A binder for this site, on a DUF1330 domain-containing protein from Pseudomonadota, faces a mixed chemical problem. The surface is mostly helical, with hydrophobic side chains interspersed among amides and charges. Covering the former releases water, while covering the latter risks stranding them without hydrogen-bond partners.

Target sequence: MEKQTFMVVEATPNPENMEDLKTYGSQSYAILEKHGGVRVANYNVESVLGSGLDSGEKPALIGVFSFPSPEAIQNLLFNDPDYQKLVPFRDKGFKSIRFFVCSE

Starting antibody Fv: VH: EVQLQQSGPVLVKPGASVKISCKASGYNITSYPMHWVRQSNGKSLEWIGRIIAGLGLISYKHNFKDKASLTVDKSSSTAYMELHSLTSEDSAVYYCARGVLGYWGQGTTLTVSS VL: QAVVTQESALTTSPGETVTLTCRSSTGAVTKKYYPNWVQEKPDHLFTGLIAGTSYRIPGVPARFSGSLIGDKAALTITGAQTEDEAIYFCALQGANYVVFGGGTKLTVL

A model of the two together, with the target as the first chain:
Amino acid sequence: MEKQTFMVVEATPNPENMEDLKTYGSQSYAILEKHGGVRVANYNVESVLGSGLDSGEKPALIGVFSFPSPEAIQNLLFNDPDYQKLVPFRDKGFKSIRFFVCSE
Amino acid sequence: EVQLQQSGPVLVKPGASVKISCKASGYNITSYPMHWVRQSNGKSLEWIGRIIAGLGLISYKHNFKDKASLTVDKSSSTAYMELHSLTSEDSAVYYCARGVLGYWGQGTTLTVSS
Amino acid sequence: QAVVTQESALTTSPGETVTLTCRSSTGAVTKKYYPNWVQEKPDHLFTGLIAGTSYRIPGVPARFSGSLIGDKAALTITGAQTEDEAIYFCALQGANYVVFGGGTKLTVL
């Protein structure tokens, strides 16, 4: 039962709140690692292609992280007060951010 | 400042349903879990469930799975708990609490009496 | 599911240091659980104090601190005050559930 868990992150920074983004970015990665998160990939989004696309915003960034389980992601995002104290900086530092819980 | 303001006390008869509200201010309701908890007979706390509105994720304690329904109205920043098929054993004070249980509503007294 | 055990009652005096403990039936309180401490004052006034072992919620007085002692979570009040007379609940937070202890009634003189 060794299904690999991934967290795929879709995000757009808010250029008006770069200090908040910096605060979030400088501290969040270590907390991710505490929960067994490992960066697998990080991409700048150049364009979105395909049929059925809406006029919705293009994300600027896609990050891919492996995790030992979906529970580790929930503990990171919702139960760890170290991460929870960064949420205000995340919410100001990004125009949008979404977390996808994925499996192979 | 983070505040959770709950709806007022409710008196209903057995078999009824009730919907309790918890209006959140001072933060984005979609960014944190909202927990629901009850306190019966002045002492014990019982976790009912939680909702993570930003992800549409809801978890219930097993014995509340058919008793409670959790929702969030993002536009009004209000969380709701609907309780079904009420009995006198559901009489309690019900609370909403945010995230890591740092901030709590003032409580909603539910009395189920014939 | 875990049973969370706390002292039923403790008595202290103003200025003294008192420690409340919280134990899980499923073994040591560890990083698997996020132990939280919540205070209930008269008229059902609930306030979060400590989250995730030792994080003090903003606005909570510095005399409140959290730690792990052996296999238990602990809440320490250093220099207890009369207004600290309350019921203190431990809540062990798992990934998608919470289990509360029975609460400790702290009497201050």

Numbering is sequential along each chain, not by an antibody convention. All structures and binding outcomes here are computed, not measured.

Initially, VH Pro33, Ile52 and Leu55 surround target Phe78, while VL Gln93 and the backbones of VL Gly94 and Ala95 hydrogen-bond to target Asn79. Each trial makes replacements in the incumbent, the best design so far, and is judged against it.

## Trial 1: VH 50, VL 51 and 55

VH Arg50Met, VL Ala51Asn and VL Tyr55Pro together give a far poorer predicted binder. In CDR-H2, arginine's hydrogen bond to target Gln74 disappears. Framework VL Ala51 and CDR-L2 Tyr55 rest against target Pro81, the tyrosine also against Lys85, but their successors only graze these residues. Any of these losses could be responsible.

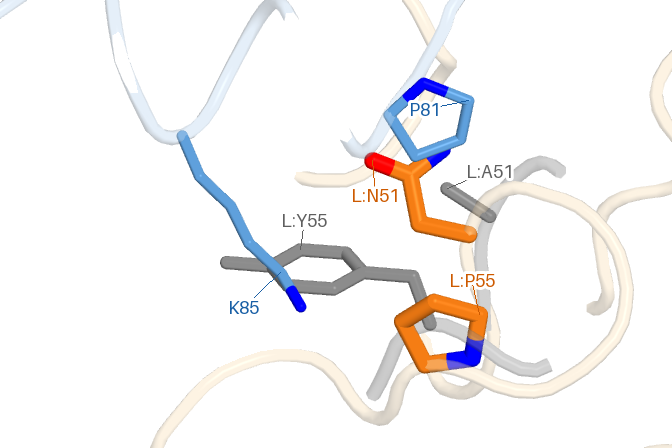
VL Tyr55Pro and Ala51Asn near target Pro81 and Lys85, with old side chains gray, new ones orange and target residues blue. These views use one predicted model apiece and draw its polar contacts as dashes; a bond that most other predictions lack is treated as absent in the text.

## Trial 2: VH 31

With VH Ser31Gly, the design is a poorer predicted binder. This CDR-H1 serine hydrogen-bonds to target Asp91, whereas glycine merely brushes Val87, Arg90 and Asp91. The carboxylate probably loses a useful partner.

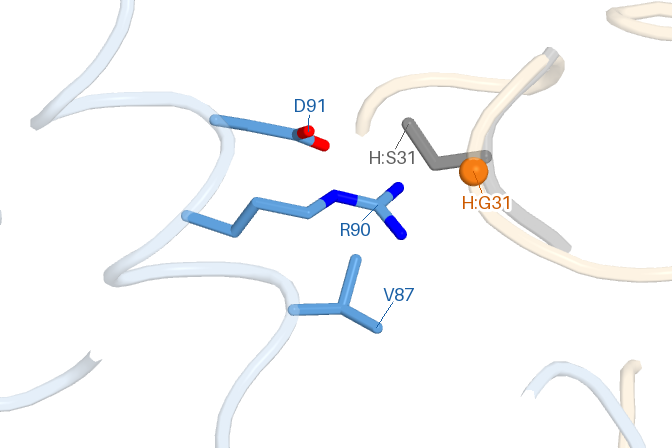
VH Ser31Gly beside target Val87, Arg90 and Asp91.

## Trial 3: VH 55 and 100, VL 95

Combining VH Leu55Met, VH Val100Tyr and VL Ala95Asp makes a much poorer predicted binder. The original residues contact target Phe78, Asn79, and both Glu71 and Asn79, respectively; the variant cannot be placed reliably. Aspartate might repel Glu71, or tyrosine might crowd Asn79, but the effects are inseparable.

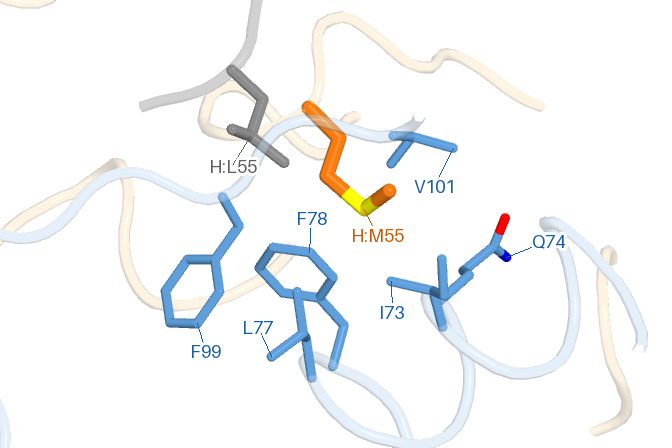
VH Leu55Met among target Ile73, Gln74, Leu77, Phe78, Phe99 and Val101.

## Trial 4: VH 52, VL 34 and 95

VH Ile52Leu, VL Tyr34His and VL Ala95His yield a far poorer predicted binder. Besides altering contacts with target Phe78, Glu71 and Asn79, they remove a CDR-L1 tyrosine that hydrogen-bonds to target His35 and lies against Asn75, Asn79, Asp80 and Pro81. No dependable complex emerges to single out a cause.

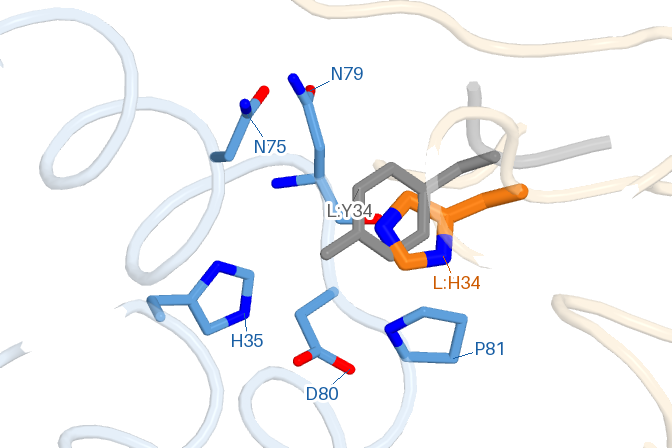
VL Tyr34His near target His35, Asn75, Asn79, Asp80 and Pro81.

## Trial 5: VL 52

VL Gly52Pro alone produces a much poorer predicted binder. The glycine only skims target Pro81, yet with proline the binding arrangement becomes uncertain. So light a contact explains little; proline may distort CDR-L2 or crowd the target.

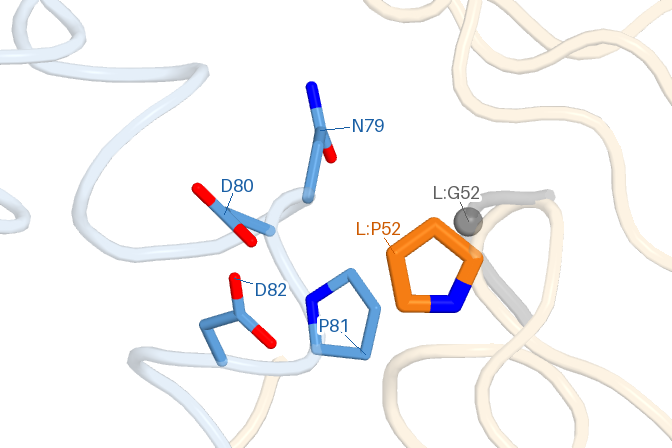
VL Gly52Pro, overlaid on the earlier pose, beside target Asn79, Asp80, Pro81 and Asp82.

## Trial 6: VH 100

VH Val100Ile gives a better predicted binder and becomes the incumbent. In CDR-H3, valine presses against target Asn79; isoleucine also reaches Pro81 and Gln84, although VL Ala51 loosens its contact with Pro81. The extra carbon probably fills spare space while preserving valine's branching.

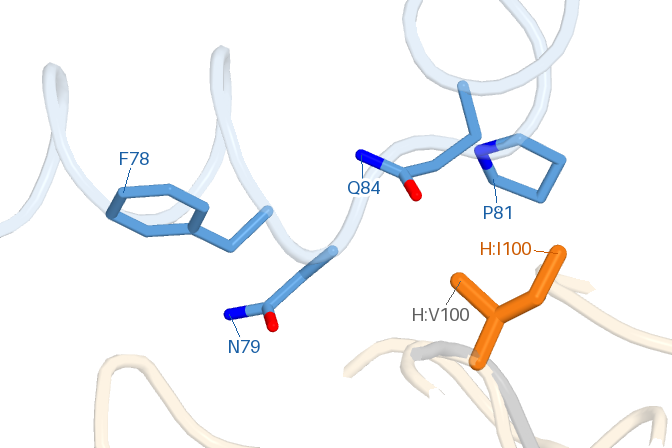
VH Val100Ile with target Phe78, Asn79, Pro81 and Gln84.

## Trial 7: VH 55, VL 34 and 55

A design carrying VH Leu55Val, VL Tyr34Trp and VL Tyr55Phe is a poorer predicted binder. The shorter valine scarcely reaches target Phe78. Tryptophan still touches target His35, Asn75 and Asn79, but loses the hydrogen bond and the contacts with Asp80 and Pro81. Phenylalanine keeps target Pro81 but releases Lys85. All three give something up, so the blame is unclear.

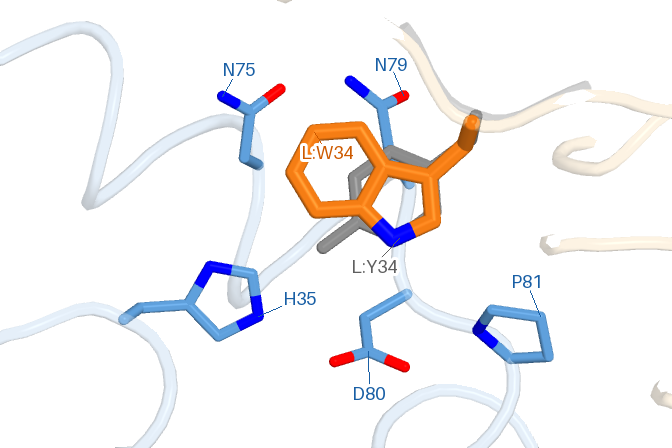
VL Tyr34Trp beside target His35, Asn75, Asn79, Asp80 and Pro81.

## Trial 8: VH 33

VH Pro33Gly leaves a comparable predicted binder, and the incumbent stays. Proline's ring in CDR-H1 sits against target Phe78, which glycine hardly touches. Apparently this particular contact contributes little.

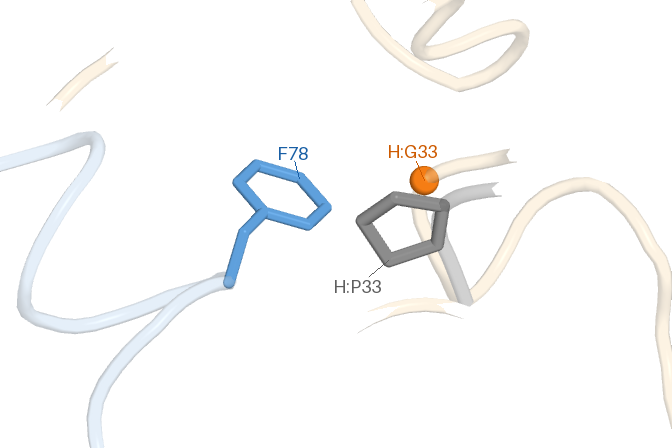
VH Pro33Gly next to target Phe78.

## Trial 9: VL 34

After VL Tyr34Lys, the design is a far poorer predicted binder. Tyrosine's broad contact with target His35 and the surface from Asn75 to Pro81 gives way to an unresolved placement. Despite nearby target Asp80, a charge may be costly to bury here.

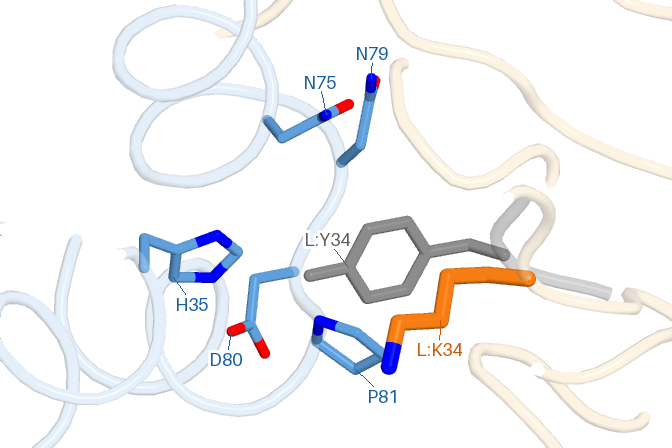
VL Tyr34Lys near target His35, Asn75, Asn79, Asp80 and Pro81.

## Trial 10: VH 55

VH Leu55Phe makes a better predicted binder and is carried forward. Like leucine, the new CDR-H2 ring contacts target Phe78, but it also reaches Phe99 on a strand, and VH Leu57 now settles against Phe78. A larger aromatic face plausibly covers this hydrophobic patch more completely.

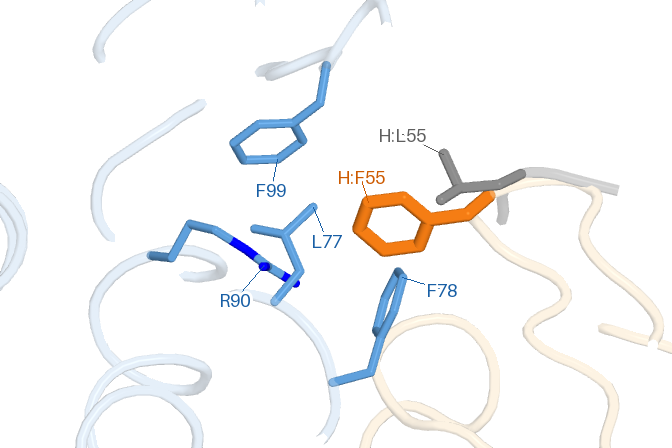
VH Leu55Phe among target Leu77, Phe78, Arg90 and Phe99.

## Trial 11: VH 32

Introducing VH Tyr32Asp results in a much poorer predicted binder. This CDR-H1 tyrosine lies across target Gln84 and Val87, while aspartate only grazes Gln84. A short, charged side chain seems unable to supply the ring's nonpolar cover.

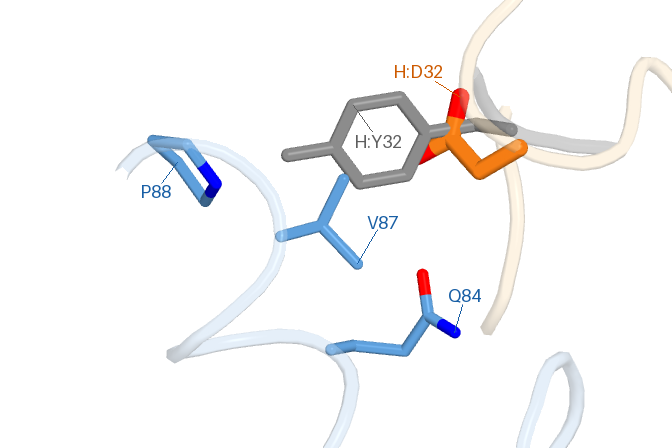
VH Tyr32Asp facing target Gln84, Val87 and Pro88.

## Trial 12: VH 55 and 57, VL 51

Together, VH Phe55Tyr, VH Leu57Phe and VL Ala51Gly give a far poorer predicted binder. Both original VH residues contact target Phe78, with VH Phe55 also on Phe99, while the alanine lightly touches target Pro81. The variant's position is uncertain. A buried hydroxyl or crowded rings could be responsible, though no replacement is isolated.

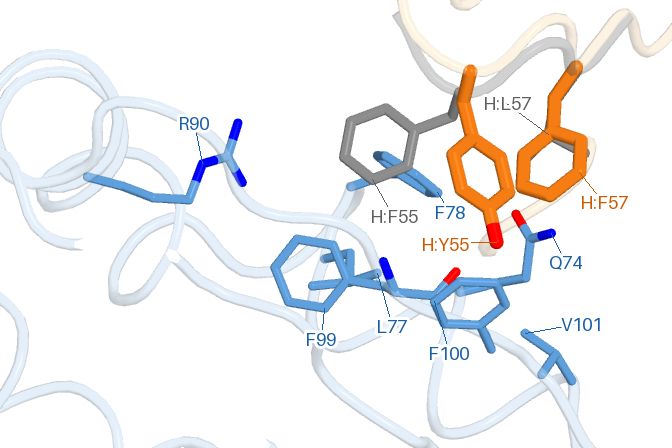
VH Phe55Tyr and Leu57Phe, overlaid on the earlier pose, near target Gln74, Leu77, Phe78 and Phe99.

## Trial 13: VH 30

With VH Thr30Leu, the design is about as good a predicted binder, and the replacement is not kept. Neither side chain at this CDR-H1 position makes lasting contact with the target, so the added hydrophobic surface presumably has nothing to cover.

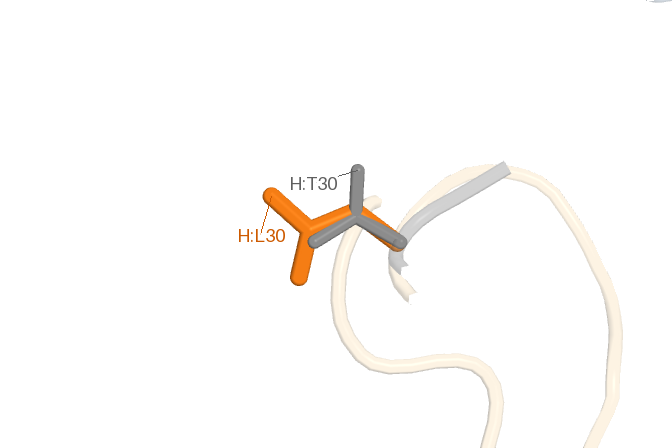
VH Thr30Leu, with no target residue close enough to draw.

## Trial 14: VH 55

A far poorer predicted binder comes from VH Phe55Lys. The ring that meets target Phe78 and Phe99 is gone, and no trustworthy arrangement remains. Lysine would probably shed water from its charge without adequate compensation in this greasy patch.

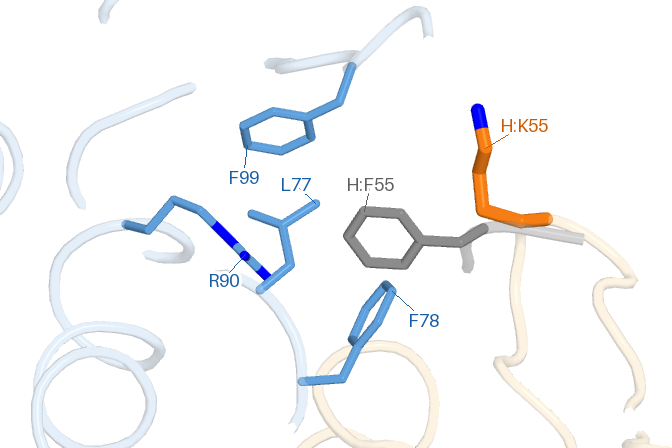
VH Phe55Lys, overlaid on the earlier pose, among target Leu77, Phe78, Arg90 and Phe99.

## Trial 15: VH 32

VH Tyr32Arg gives a much poorer predicted binder. Tyrosine covers target Gln84 and Val87; with arginine, the complex cannot be modelled with assurance. Since aspartate also fares badly, the position seems to prefer a neutral ring to either charge.

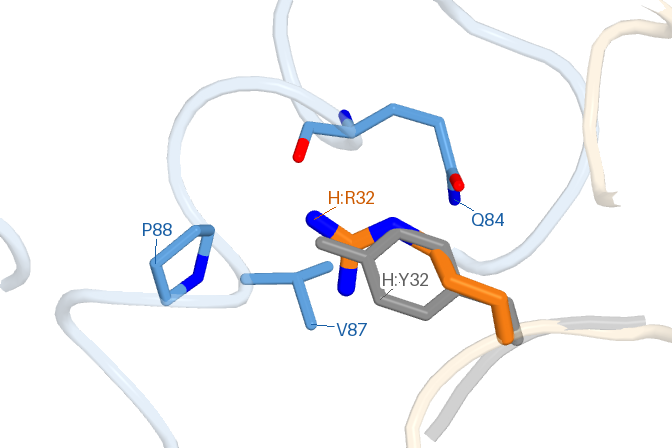
VH Tyr32Arg, overlaid on the earlier pose, facing target Gln84, Val87 and Pro88.

## Trial 16: VH 32

The VH Tyr32Glu variant is a poorer predicted binder. Glutamate only brushes target Gln84 and Val87, where tyrosine fits closely. The penalty is milder than with aspartate or arginine, perhaps because it retains faint contact with both.

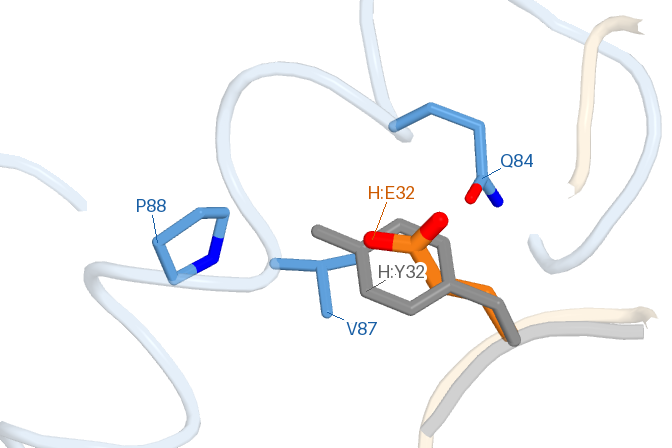
VH Tyr32Glu facing target Gln84, Val87 and Pro88.

## Trial 17: VL 34, 57 and 96

VL Tyr34Leu, Ile57Phe and Asn96Thr together make a better predicted binder, the new incumbent. Leucine keeps only target Asn79, surrendering tyrosine's other contacts and its hydrogen bond to target His35. VL 57, in CDR-L2, has no persistent target contact before or after. In CDR-L3, threonine fits against target Gln74, which asparagine only grazes. That may help, but the contacts neither fully explain the gain nor assign credit.

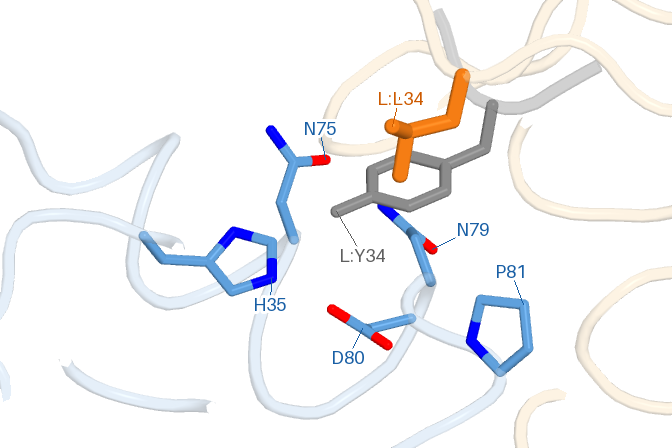
VL Tyr34Leu near target His35, Asn75, Asn79, Asp80 and Pro81.

## The resulting design

The best design overall carries VH Leu55Phe and Val100Ile with VL Tyr34Leu, Ile57Phe and Asn96Thr. It is a far better predicted binder than the start, with a confidently modelled interface.

Final sequence: VH: EVQLQQSGPVLVKPGASVKISCKASGYNITSYPMHWVRQSNGKSLEWIGRIIAGFGLISYKHNFKDKASLTVDKSSSTAYMELHSLTSEDSAVYYCARGILGYWGQGTTLTVSS VL: QAVVTQESALTTSPGETVTLTCRSSTGAVTKKYLPNWVQEKPDHLFTGLIAGTSYRFPGVPARFSGSLIGDKAALTITGAQTEDEAIYFCALQGATYVVFGGGTKLTVL

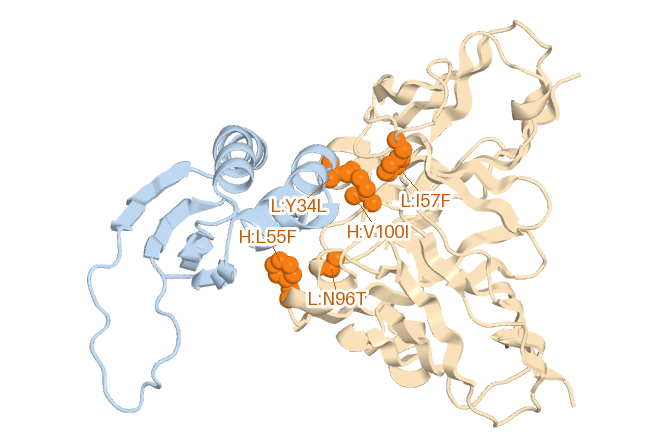
The final complex, with target pale blue, binder pale orange and replaced side chains as orange spheres.

## What this target wants

The predictions favor hydrophobic cover for target Phe78 and Phe99: phenylalanine at VH 55, flanked by Ile52 and Leu57. They favor isoleucine at VH 100 against target Asn79, Pro81 and Gln84, tyrosine at VH 32 over Gln84 and Val87, and serine at VH 31 to partner Asp91.

The best design also retains hydrogen bonds from VH Arg50 to target Gln74 and from VL 93 to 95 to target Asn79, plus VL Tyr55 against target Pro81 and Lys85, although none is tested alone. VL 34 accepts tyrosine or, alongside the accompanying replacements, leucine, so its hydrogen bond appears dispensable. VH 30 and 33 tolerate the replacements tried.

The predictions disfavor charge at VH 32, lysine at VH 55 or VL 34, glycine at VH 31 and proline at VL 52.